# Side-chain requirements for a nanobody against a SnoaL-like protein

This site on a SnoaL-like domain-containing protein from Actinomycetes mixes methionines, aliphatic side chains and aromatic rings with charged and amide groups. A binder must cover the nonpolar surface while compensating any polar groups it shields from water. All structures and outcomes here are model predictions, untested by experiment.

Target sequence: MTETQQVPTAGFVPSEADVASVLQWFERFDALAAAQDYEGMADVAVFPLNEVTDDGKGNGKAEQLGRESYVAQMAQVMGGAGDVQLSTTRTPHFLSDSLVFVISDGTMTYEGHVTPIRYGDLLIRIDGEWKFQTMVQGGWA

Starting nanobody: QLQLVESGGGLVQAGGSMRLSCAASRNIDYFLMGWHRQAPGKQRELVAKIVDGSTNYADSVKGRFTISRDNTKNTVYLQMNSLKVEDTAVYYCAAIPKYSPFVYWGQGTQVTVSS

Folding the sequences together gives this model.
Amino acid sequence: MTETQQVPTAGFVPSEADVASVLQWFERFDALAAAQDYEGMADVAVFPLNEVTDDGKGNGKAEQLGRESYVAQMAQVMGGAGDVQLSTTRTPHFLSDSLVFVISDGTMTYEGHVTPIRYGDLLIRIDGEWKFQTMVQGGWA
Amino acid sequence: QLQLVESGGGLVQAGGSMRLSCAASRNIDYFLMGWHRQAPGKQRELVAKIVDGSTNYADSVKGRFTISRDNTKNTVYLQMNSLKVEDTAVYYCAAIPKYSPFVYWGQGTQVTVSS
């Protein structure tokens, strides 16, 4: 009897279904954002929500948001943003069947300006559902 | 929808000073604000940014330019002192909302420094 042992030495290998579930989550999240459904966006997040960005002095900065703060900030930031055009490619990097870091790369077009964008999100799976837990947004390009 | 309108540009002699303003159509409390510039034939470059009261400058303007913001007027300023011919460019105001990948740009204002 011959057995083949294929154990990845580089870590977790997700199924096609796992990858599809993450990409489908982003389609839903993007639709909620386009509809300005900030409470809906908060429903698919974990609070406290981590935001990681730059401090403007060459350092990283992390802070945590509660649900009410998140909703209020999204309403102020995204209100009336219907003319923004995004073209993104999302690359999931699974750490386990319940942890995935997703890199989004692409461009944003607004009022004739084309700007490259790149950011990251940590999603975690809770009771079979992906939830947004951390956003990583770089500073000024 | 956030709109940014720059003003204050124009012609100035080398060694002079000029102040640019960027008026936002909405509250800017949750935005990272900055100034970029683009000289003819060159790539757009960051000049100055302000993040939660912390400021950062390109090496070429440090000590000469000052970014500031007045949230009660939804306005960001760039004070430019000791201007050089090399500072000639279109200057753009930019805003990045916290917790969003969006970048909003103004239309730009021309600064021309003559010797």

Numbering is sequential along each chain, not by an antibody scheme. Each trial makes its swaps in the best design so far, initially the starting nanobody.

## 1. Leu32→Gly and Ser54→Gln

Leu32 in CDR1 rests against target Trp140, and Ser54 in CDR2 against target Lys57. With Leu32→Gly and Ser54→Gln in the binder, predicted affinity holds, and neither swap is kept. Gln54 retains its contact. Gly32 nearly loses the tryptophan, but a new hydrogen bond from binder Lys49 to that residue's backbone may compensate.

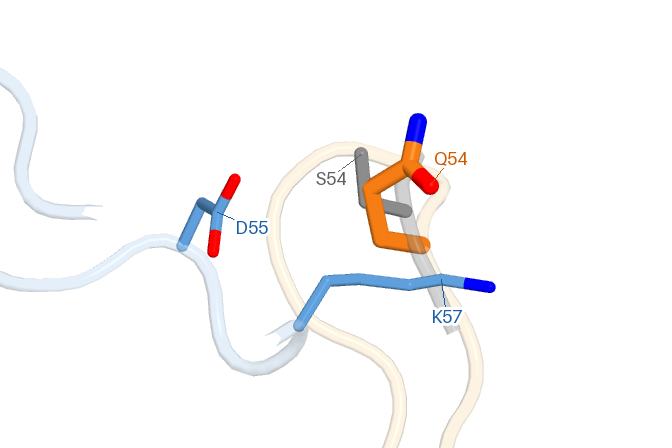
Ser54→Gln near target Asp55 and Lys57, with the old side chain gray, the new one orange and target residues blue. These views use one predicted model apiece and draw its polar contacts as dashes; the text goes by what most predictions agree on, which may be fewer bonds.

## 2. Tyr99→Arg and Phe102→Pro

In CDR3, Tyr99 contacts target Glu51 and Gln73 and hydrogen-bonds to Glu63, while Phe102 lies among target Met78, Ala81, Val84, Leu86 and Met108. If given Tyr99→Arg and Phe102→Pro, the binder is expected to bind less strongly. No reliable pose emerges, so lost aromatic packing is only a possible cause.

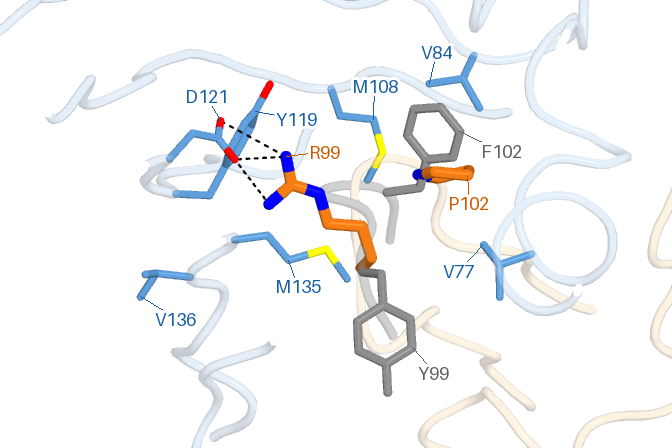
Tyr99→Arg and Phe102→Pro with target Val77, Val84, Met108 and Tyr119.

## 3. Tyr30→Leu and Ser54→Met

Tyr30 in CDR1 lies against the target helix at Gln73 and Gln76, and Ser54 touches target Lys57. In the modelled complex, the Tyr30→Leu, Ser54→Met variant binds about as favorably as the best design so far and is set aside. These contacts persist, and Leu30 also reaches target Val77, suggesting that a ring is dispensable here.

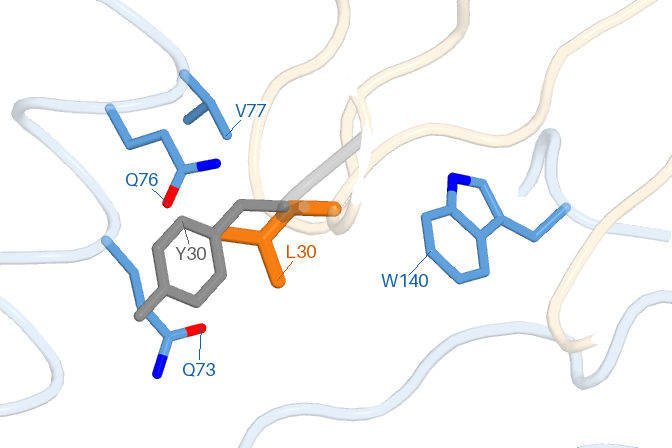
Tyr30→Leu with target Gln73, Gln76 and Val77.

## 4. Ser100→Phe and Tyr104→Met

In CDR3, Ser100 makes a backbone hydrogen bond to target Gln137, and Tyr104 leans on target Tyr110. The Ser100→Phe, Tyr104→Met variant is predicted to bind about as strongly and is not adopted. Phe100 adds packing against target Met74, Val77 and Met78, and Met104 still meets target Tyr110. Contacts lost by binder Tyr99, Phe102 and Val103 may cancel the gain.

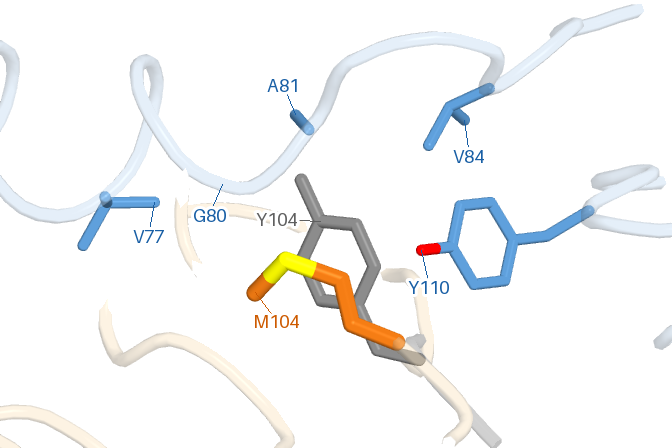
Tyr104→Met with target Gly80, Ala81 and Tyr110.

## 5. Phe102→Leu and Val103→Ala

Phe102 covers the nonpolar patch around target Met78, and Val103 touches target Thr115. When Phe102→Leu and Val103→Ala are introduced, computed affinity holds, leaving the starting design in place. Leu102 covers most of the patch and Ala103 meets target Met108, so smaller nonpolar groups appear sufficient.

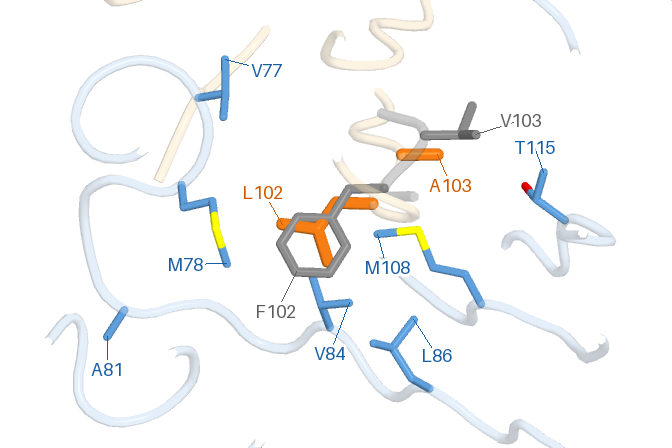
Phe102→Leu and Val103→Ala with target Met78, Leu86, Met108 and Thr115.

## 6. Tyr99→Ile and Tyr104→Asn

Tyr99 engages target Glu51, Glu63 and Gln73, while Tyr104 contacts target Tyr110. Edited by Tyr99→Ile and Tyr104→Asn, the binder is expected to bind less strongly. Losing the rings may matter, but the pose is too uncertain to assign a cause.

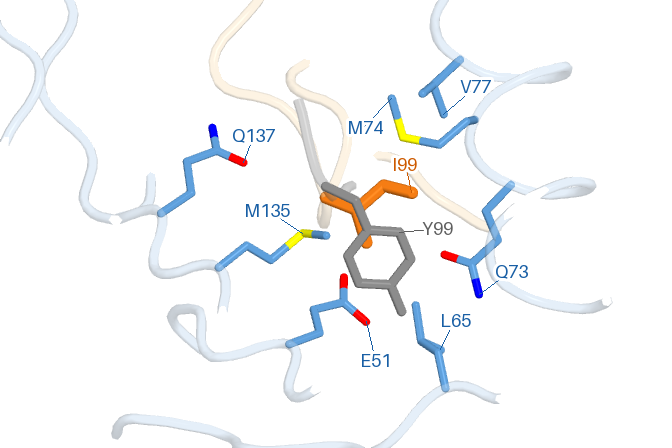
Tyr99→Ile with target Glu51, Leu65 and Gln73.

## 7. Tyr99→Lys and Val103→Ile

Tyr99 sits beside target Glu51 and Glu63, and Val103 beside target Thr115. In the model, the Tyr99→Lys, Val103→Ile variant binds less favorably than the best design so far. Its placement is unresolved, but, as with arginine, positive charge near the glutamates seems a poor substitute for tyrosine.

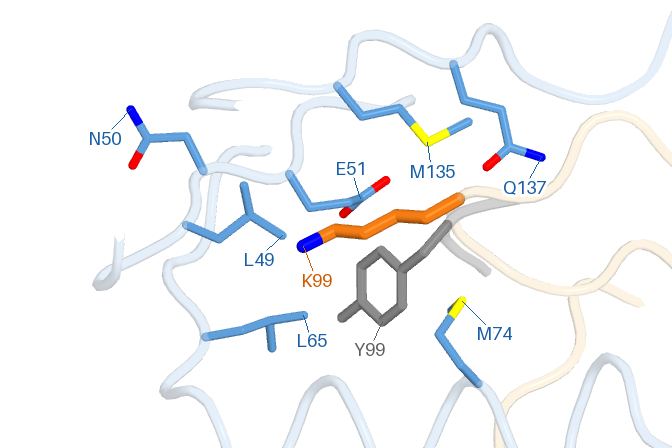
Tyr99→Lys, laid onto the earlier design's pose, with target Leu49, Glu51 and Leu65.

## 8. Pro97→Phe and Lys98→Phe

In CDR3, Pro97 rests on target Val77, while Lys98 only grazes target Val77 and Gln137. The Pro97→Phe, Lys98→Phe variant is predicted to bind less strongly. Adjacent bulky rings might disturb the loop, though there is no dependable structure to show it.

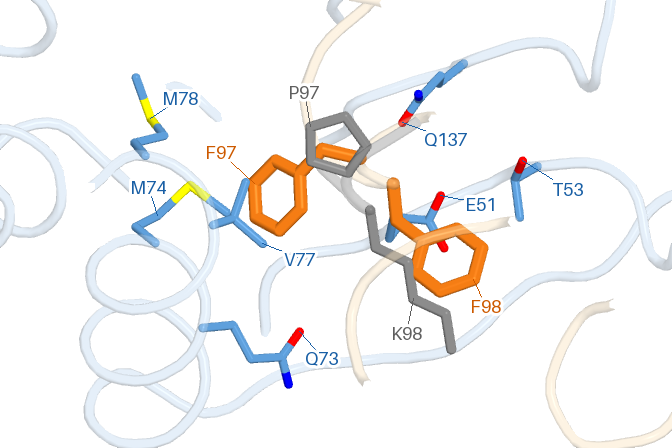
Pro97→Phe and Lys98→Phe, laid onto the earlier design's pose, with target Gln73, Val77 and Gln137.

## 9. Ser54→Asp and Asn56→Tyr

In CDR2, Ser54 touches target Lys57, and Asn56 hydrogen-bonds to the backbone of target Gly56. With Ser54→Asp and Asn56→Tyr in place, predicted affinity holds, and the pair is dropped. Asp54 forms a salt bridge with target Lys57, as does binder Lys98 with target Glu63. Tyr56 loses the hydrogen bond, possibly offsetting these gains.

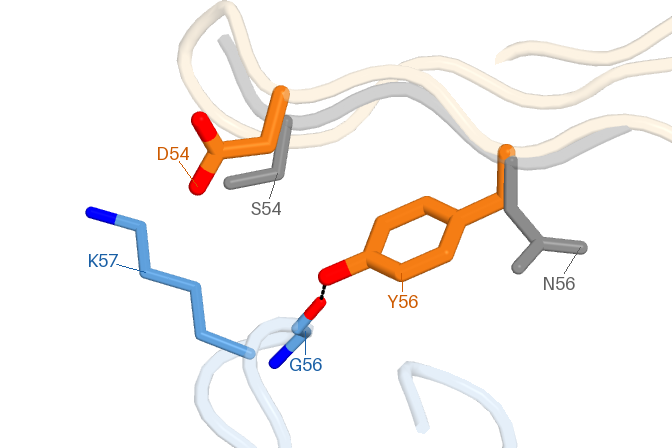
Ser54→Asp and Asn56→Tyr with target Gly56 and Lys57, the old binder laid onto the new pose.

## 10. Leu32→Tyr and Ile96→Leu

Leu32 in CDR1 and Ile96 in CDR3 both contact target Trp140. If edited by Leu32→Tyr and Ile96→Leu, the binder is expected to bind more strongly, and both swaps are carried forward. Both new residues still meet the tryptophan. Tyr32 adds a hydrogen bond to the backbone of target Asp54, and binder Lys49 adds one to that of Trp140. Polar bonding gained without sacrificing packing plausibly helps, although neither swap is isolated.

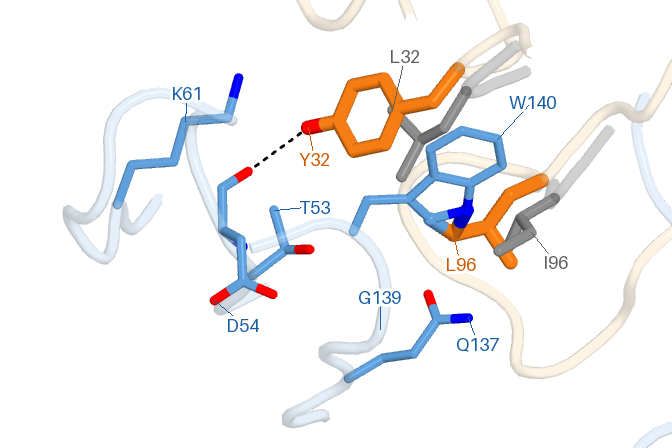
Leu32→Tyr and Ile96→Leu with target Asp54, Gln137 and Trp140.

## 11. Tyr32→Leu and Val103→Tyr

Tyr32 spans target Asp54 and Trp140, and Val103 touches target Thr115. In the modelled complex, the Tyr32→Leu, Val103→Tyr variant binds less favorably than the best design so far. Leu32 keeps the tryptophan contact but loses the hydrogen bond, while Tyr103 also reaches target Met108. The missing hydroxyl at 32 or the added bulk at 103 could be responsible.

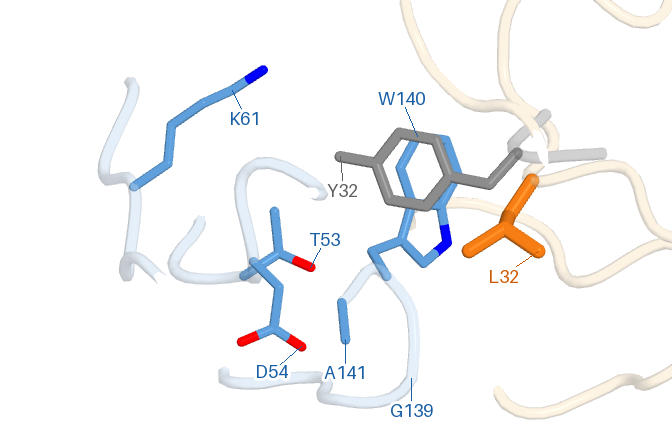
Tyr32→Leu with target Thr53, Asp54 and Trp140.

## 12. Pro97→Gly and Phe102→Leu

Pro97 contacts target Val77, and Phe102 covers target Met78, Val84, Leu86 and Met108. The Pro97→Gly, Phe102→Leu variant is predicted to bind far more strongly and becomes the best design so far. Gly97 hardly reaches target Val77, which Leu102 now contacts alongside Met78 and Met108. Binder Tyr32 trades its bond to target Asp54 for hydrogen bonding and packing with Glu51, and binder Tyr30 gains a backbone hydrogen bond to target Gln73.

Glycine's flexibility may let the loops settle differently. Phe102→Leu was part of a neutral pair in trial 5, so the gain may depend on glycine or on the combination.

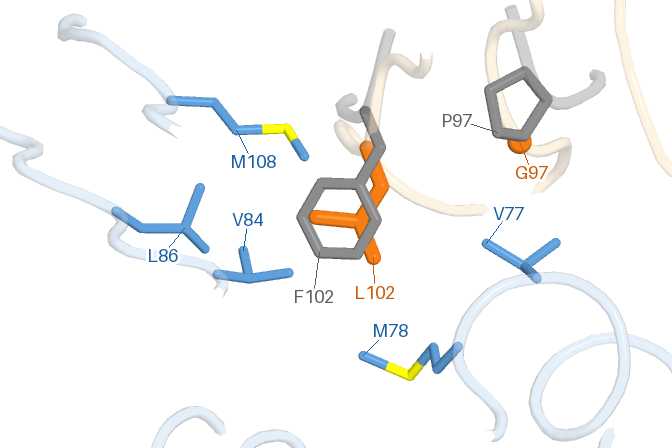
Pro97→Gly and Phe102→Leu with target Val77, Met78 and Met108.

## 13. Leu96→Lys and Pro101→Val

Leu96 lies against target Gln137, Gly139 and Trp140, and Pro101 against target Tyr119 and Met135. When Leu96→Lys and Pro101→Val enter the binder, predicted affinity falls sharply. Lys96 retains only the tryptophan, Val101 shifts toward target Leu86 and Ile117, and binder Tyr32 loses target Glu51. A charge in a packed position, an altered loop shape, or both may be to blame.

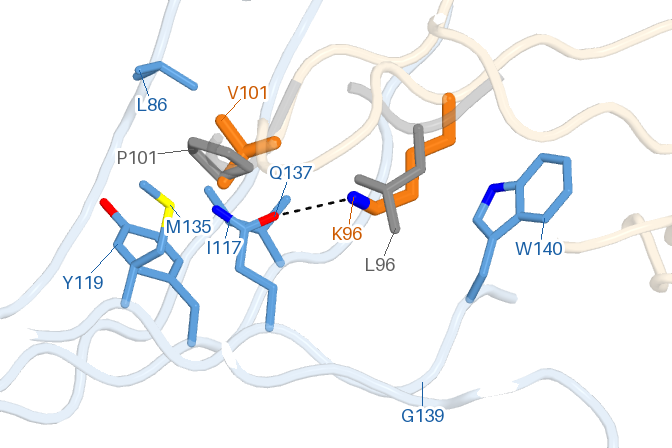
Leu96→Lys and Pro101→Val with target Ile117, Tyr119, Met135 and Trp140.

## 14. Tyr32→Leu and Asn56→Tyr

Tyr32 hydrogen-bonds to target Glu51, and Asn56 to the backbone of target Gly56. Given Tyr32→Leu and Asn56→Tyr, the binder is expected to bind far less strongly. Both bonds disappear, Leu32 rests on target Trp140, and binder Tyr99 loses its hydrogen bonds to target Glu51 and Gln64. Together with trial 11, this suggests that Tyr32 matters, though Tyr56 may share the cost.

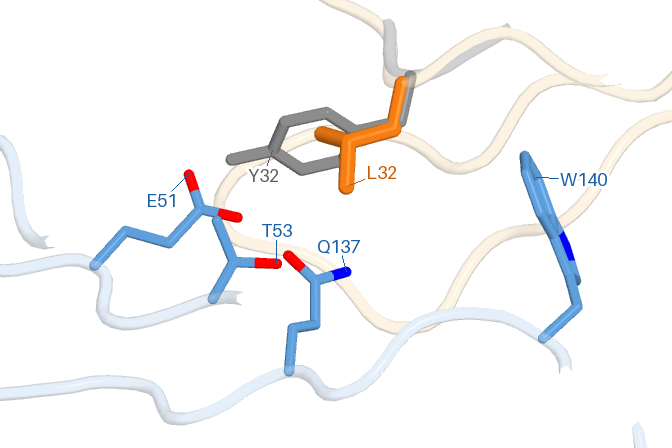
Tyr32→Leu with target Glu51, Thr53 and Trp140.

## 15. Asn56→Leu and Tyr99→His

Asn56 bonds to target Gly56. Tyr99 sits among target Leu49, Asn50, Glu51, Leu65 and Gln73 and hydrogen-bonds to the Gln64 backbone. In the model, the Asn56→Leu, Tyr99→His variant binds less favorably than the best design so far. Leu56 offers only packing. His99 bonds to target Glu51 and touches Leu65 but misses Gln64, suggesting that the smaller ring underfills this pocket.

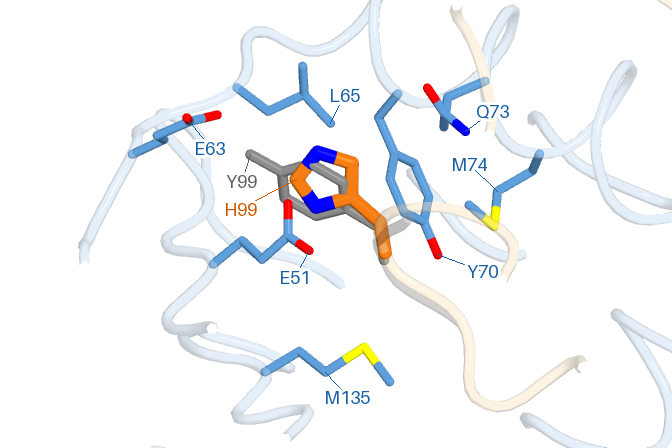
Tyr99→His with target Glu51, Leu65 and Gln73.

## 16. Asn56→Tyr and Tyr99→Gln

Asn56 holds the target loop at Gly56, and Tyr99 occupies the pocket by target Glu51. The Asn56→Tyr, Tyr99→Gln variant is predicted to bind much less strongly. The nanobody adopts a different pose, with Tyr56 merely brushing target His113 and Gln99 loosely near target Thr115 and Ile117. Removing both interactions probably destabilizes the original arrangement.

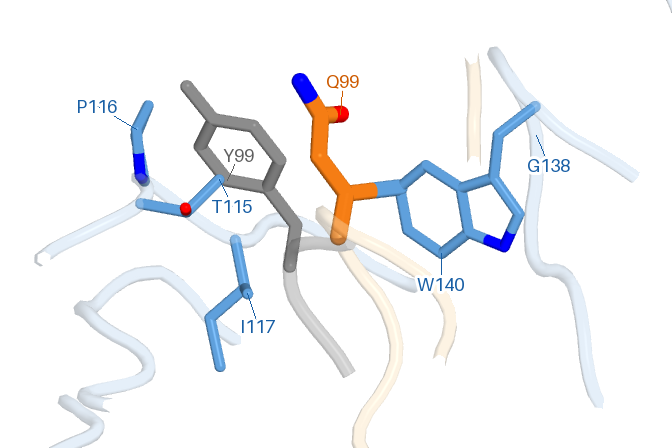
Tyr99→Gln with target Thr115, Pro116 and Ile117, the old binder laid onto the new pose.

## 17. Asn56→Ser and Ser100→Ala

Asn56 hydrogen-bonds to target Gly56, and the Ser100 backbone to target Gln137. With Asn56→Ser and Ser100→Ala introduced, computed affinity holds, and neither swap is retained. Both bonds are lost, but Ser56 stays in contact, Ala100 meets target Met74, and the backbone of binder Gly97 takes up Gln137, which may compensate.

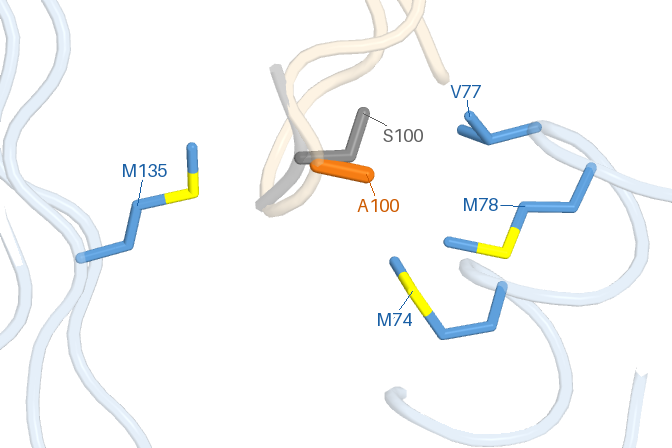
Ser100→Ala with target Met74, Val77 and Met78.

## 18. Leu96→His and Val103→Gln

Leu96 contacts target Gln137, Gly139 and Trp140, while Val103 contacts target Thr115 and Trp140. If edited by Leu96→His and Val103→Gln, the binder is expected to bind less strongly. His96 gains a hydrogen bond to target Gln137, but Gln103 makes little contact, and binder His36 and Leu46 lose the tryptophan. Polar groups seem to disrupt the packing around that ring.

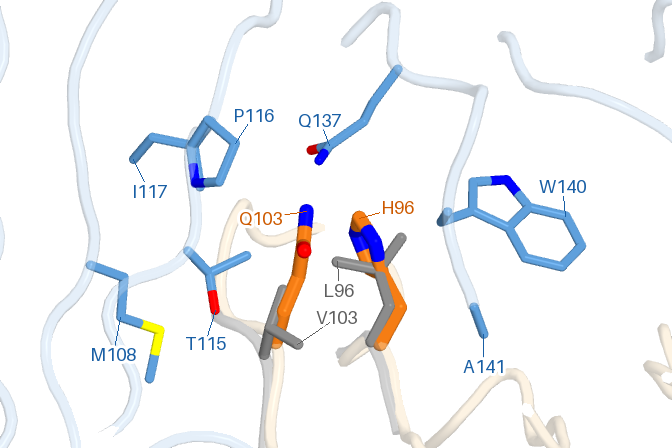
Leu96→His and Val103→Gln with target Thr115, Gln137 and Trp140.

## The resulting design

The best design overall comes from trial 12. It carries Leu32→Tyr, Ile96→Leu, Pro97→Gly and Phe102→Leu, has a confidently modelled interface, and is predicted to bind far more strongly than the start.

Final sequence: QLQLVESGGGLVQAGGSMRLSCAASRNIDYFYMGWHRQAPGKQRELVAKIVDGSTNYADSVKGRFTISRDNTKNTVYLQMNSLKVEDTAVYYCAALGKYSPLVYWGQGTQVTVSS

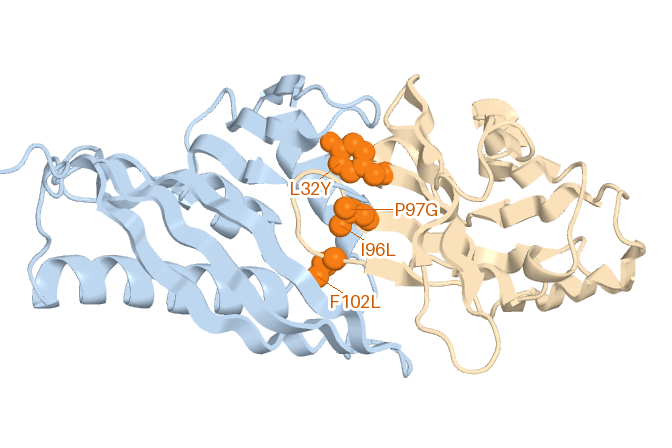
The final complex, with the target pale blue, the binder pale orange and side chains that differ from the start as orange spheres.

## What the target wants from a binder

Because the swaps come in pairs, individual preferences are inferences. The predictions favor tyrosines at binder positions 32 and 99, combining ring packing with hydrogen bonds around target Glu51. They favor aliphatic residues at 96 and 103 against target Trp140, proline at 101 against target Tyr119 and Met135, and glycine at 97 paired with leucine at 102 beside target Val77 and Met78.

Binder positions 30, 54 and 100 appear tolerant, and 56 accepts serine in place of asparagine, but extra contacts at these tolerant positions bring no clear predicted gain. The predictions disfavor replacing Tyr99, returning Tyr32 to leucine, placing bulky rings at both 97 and 98, and putting charged or polar side chains at 96 and 103.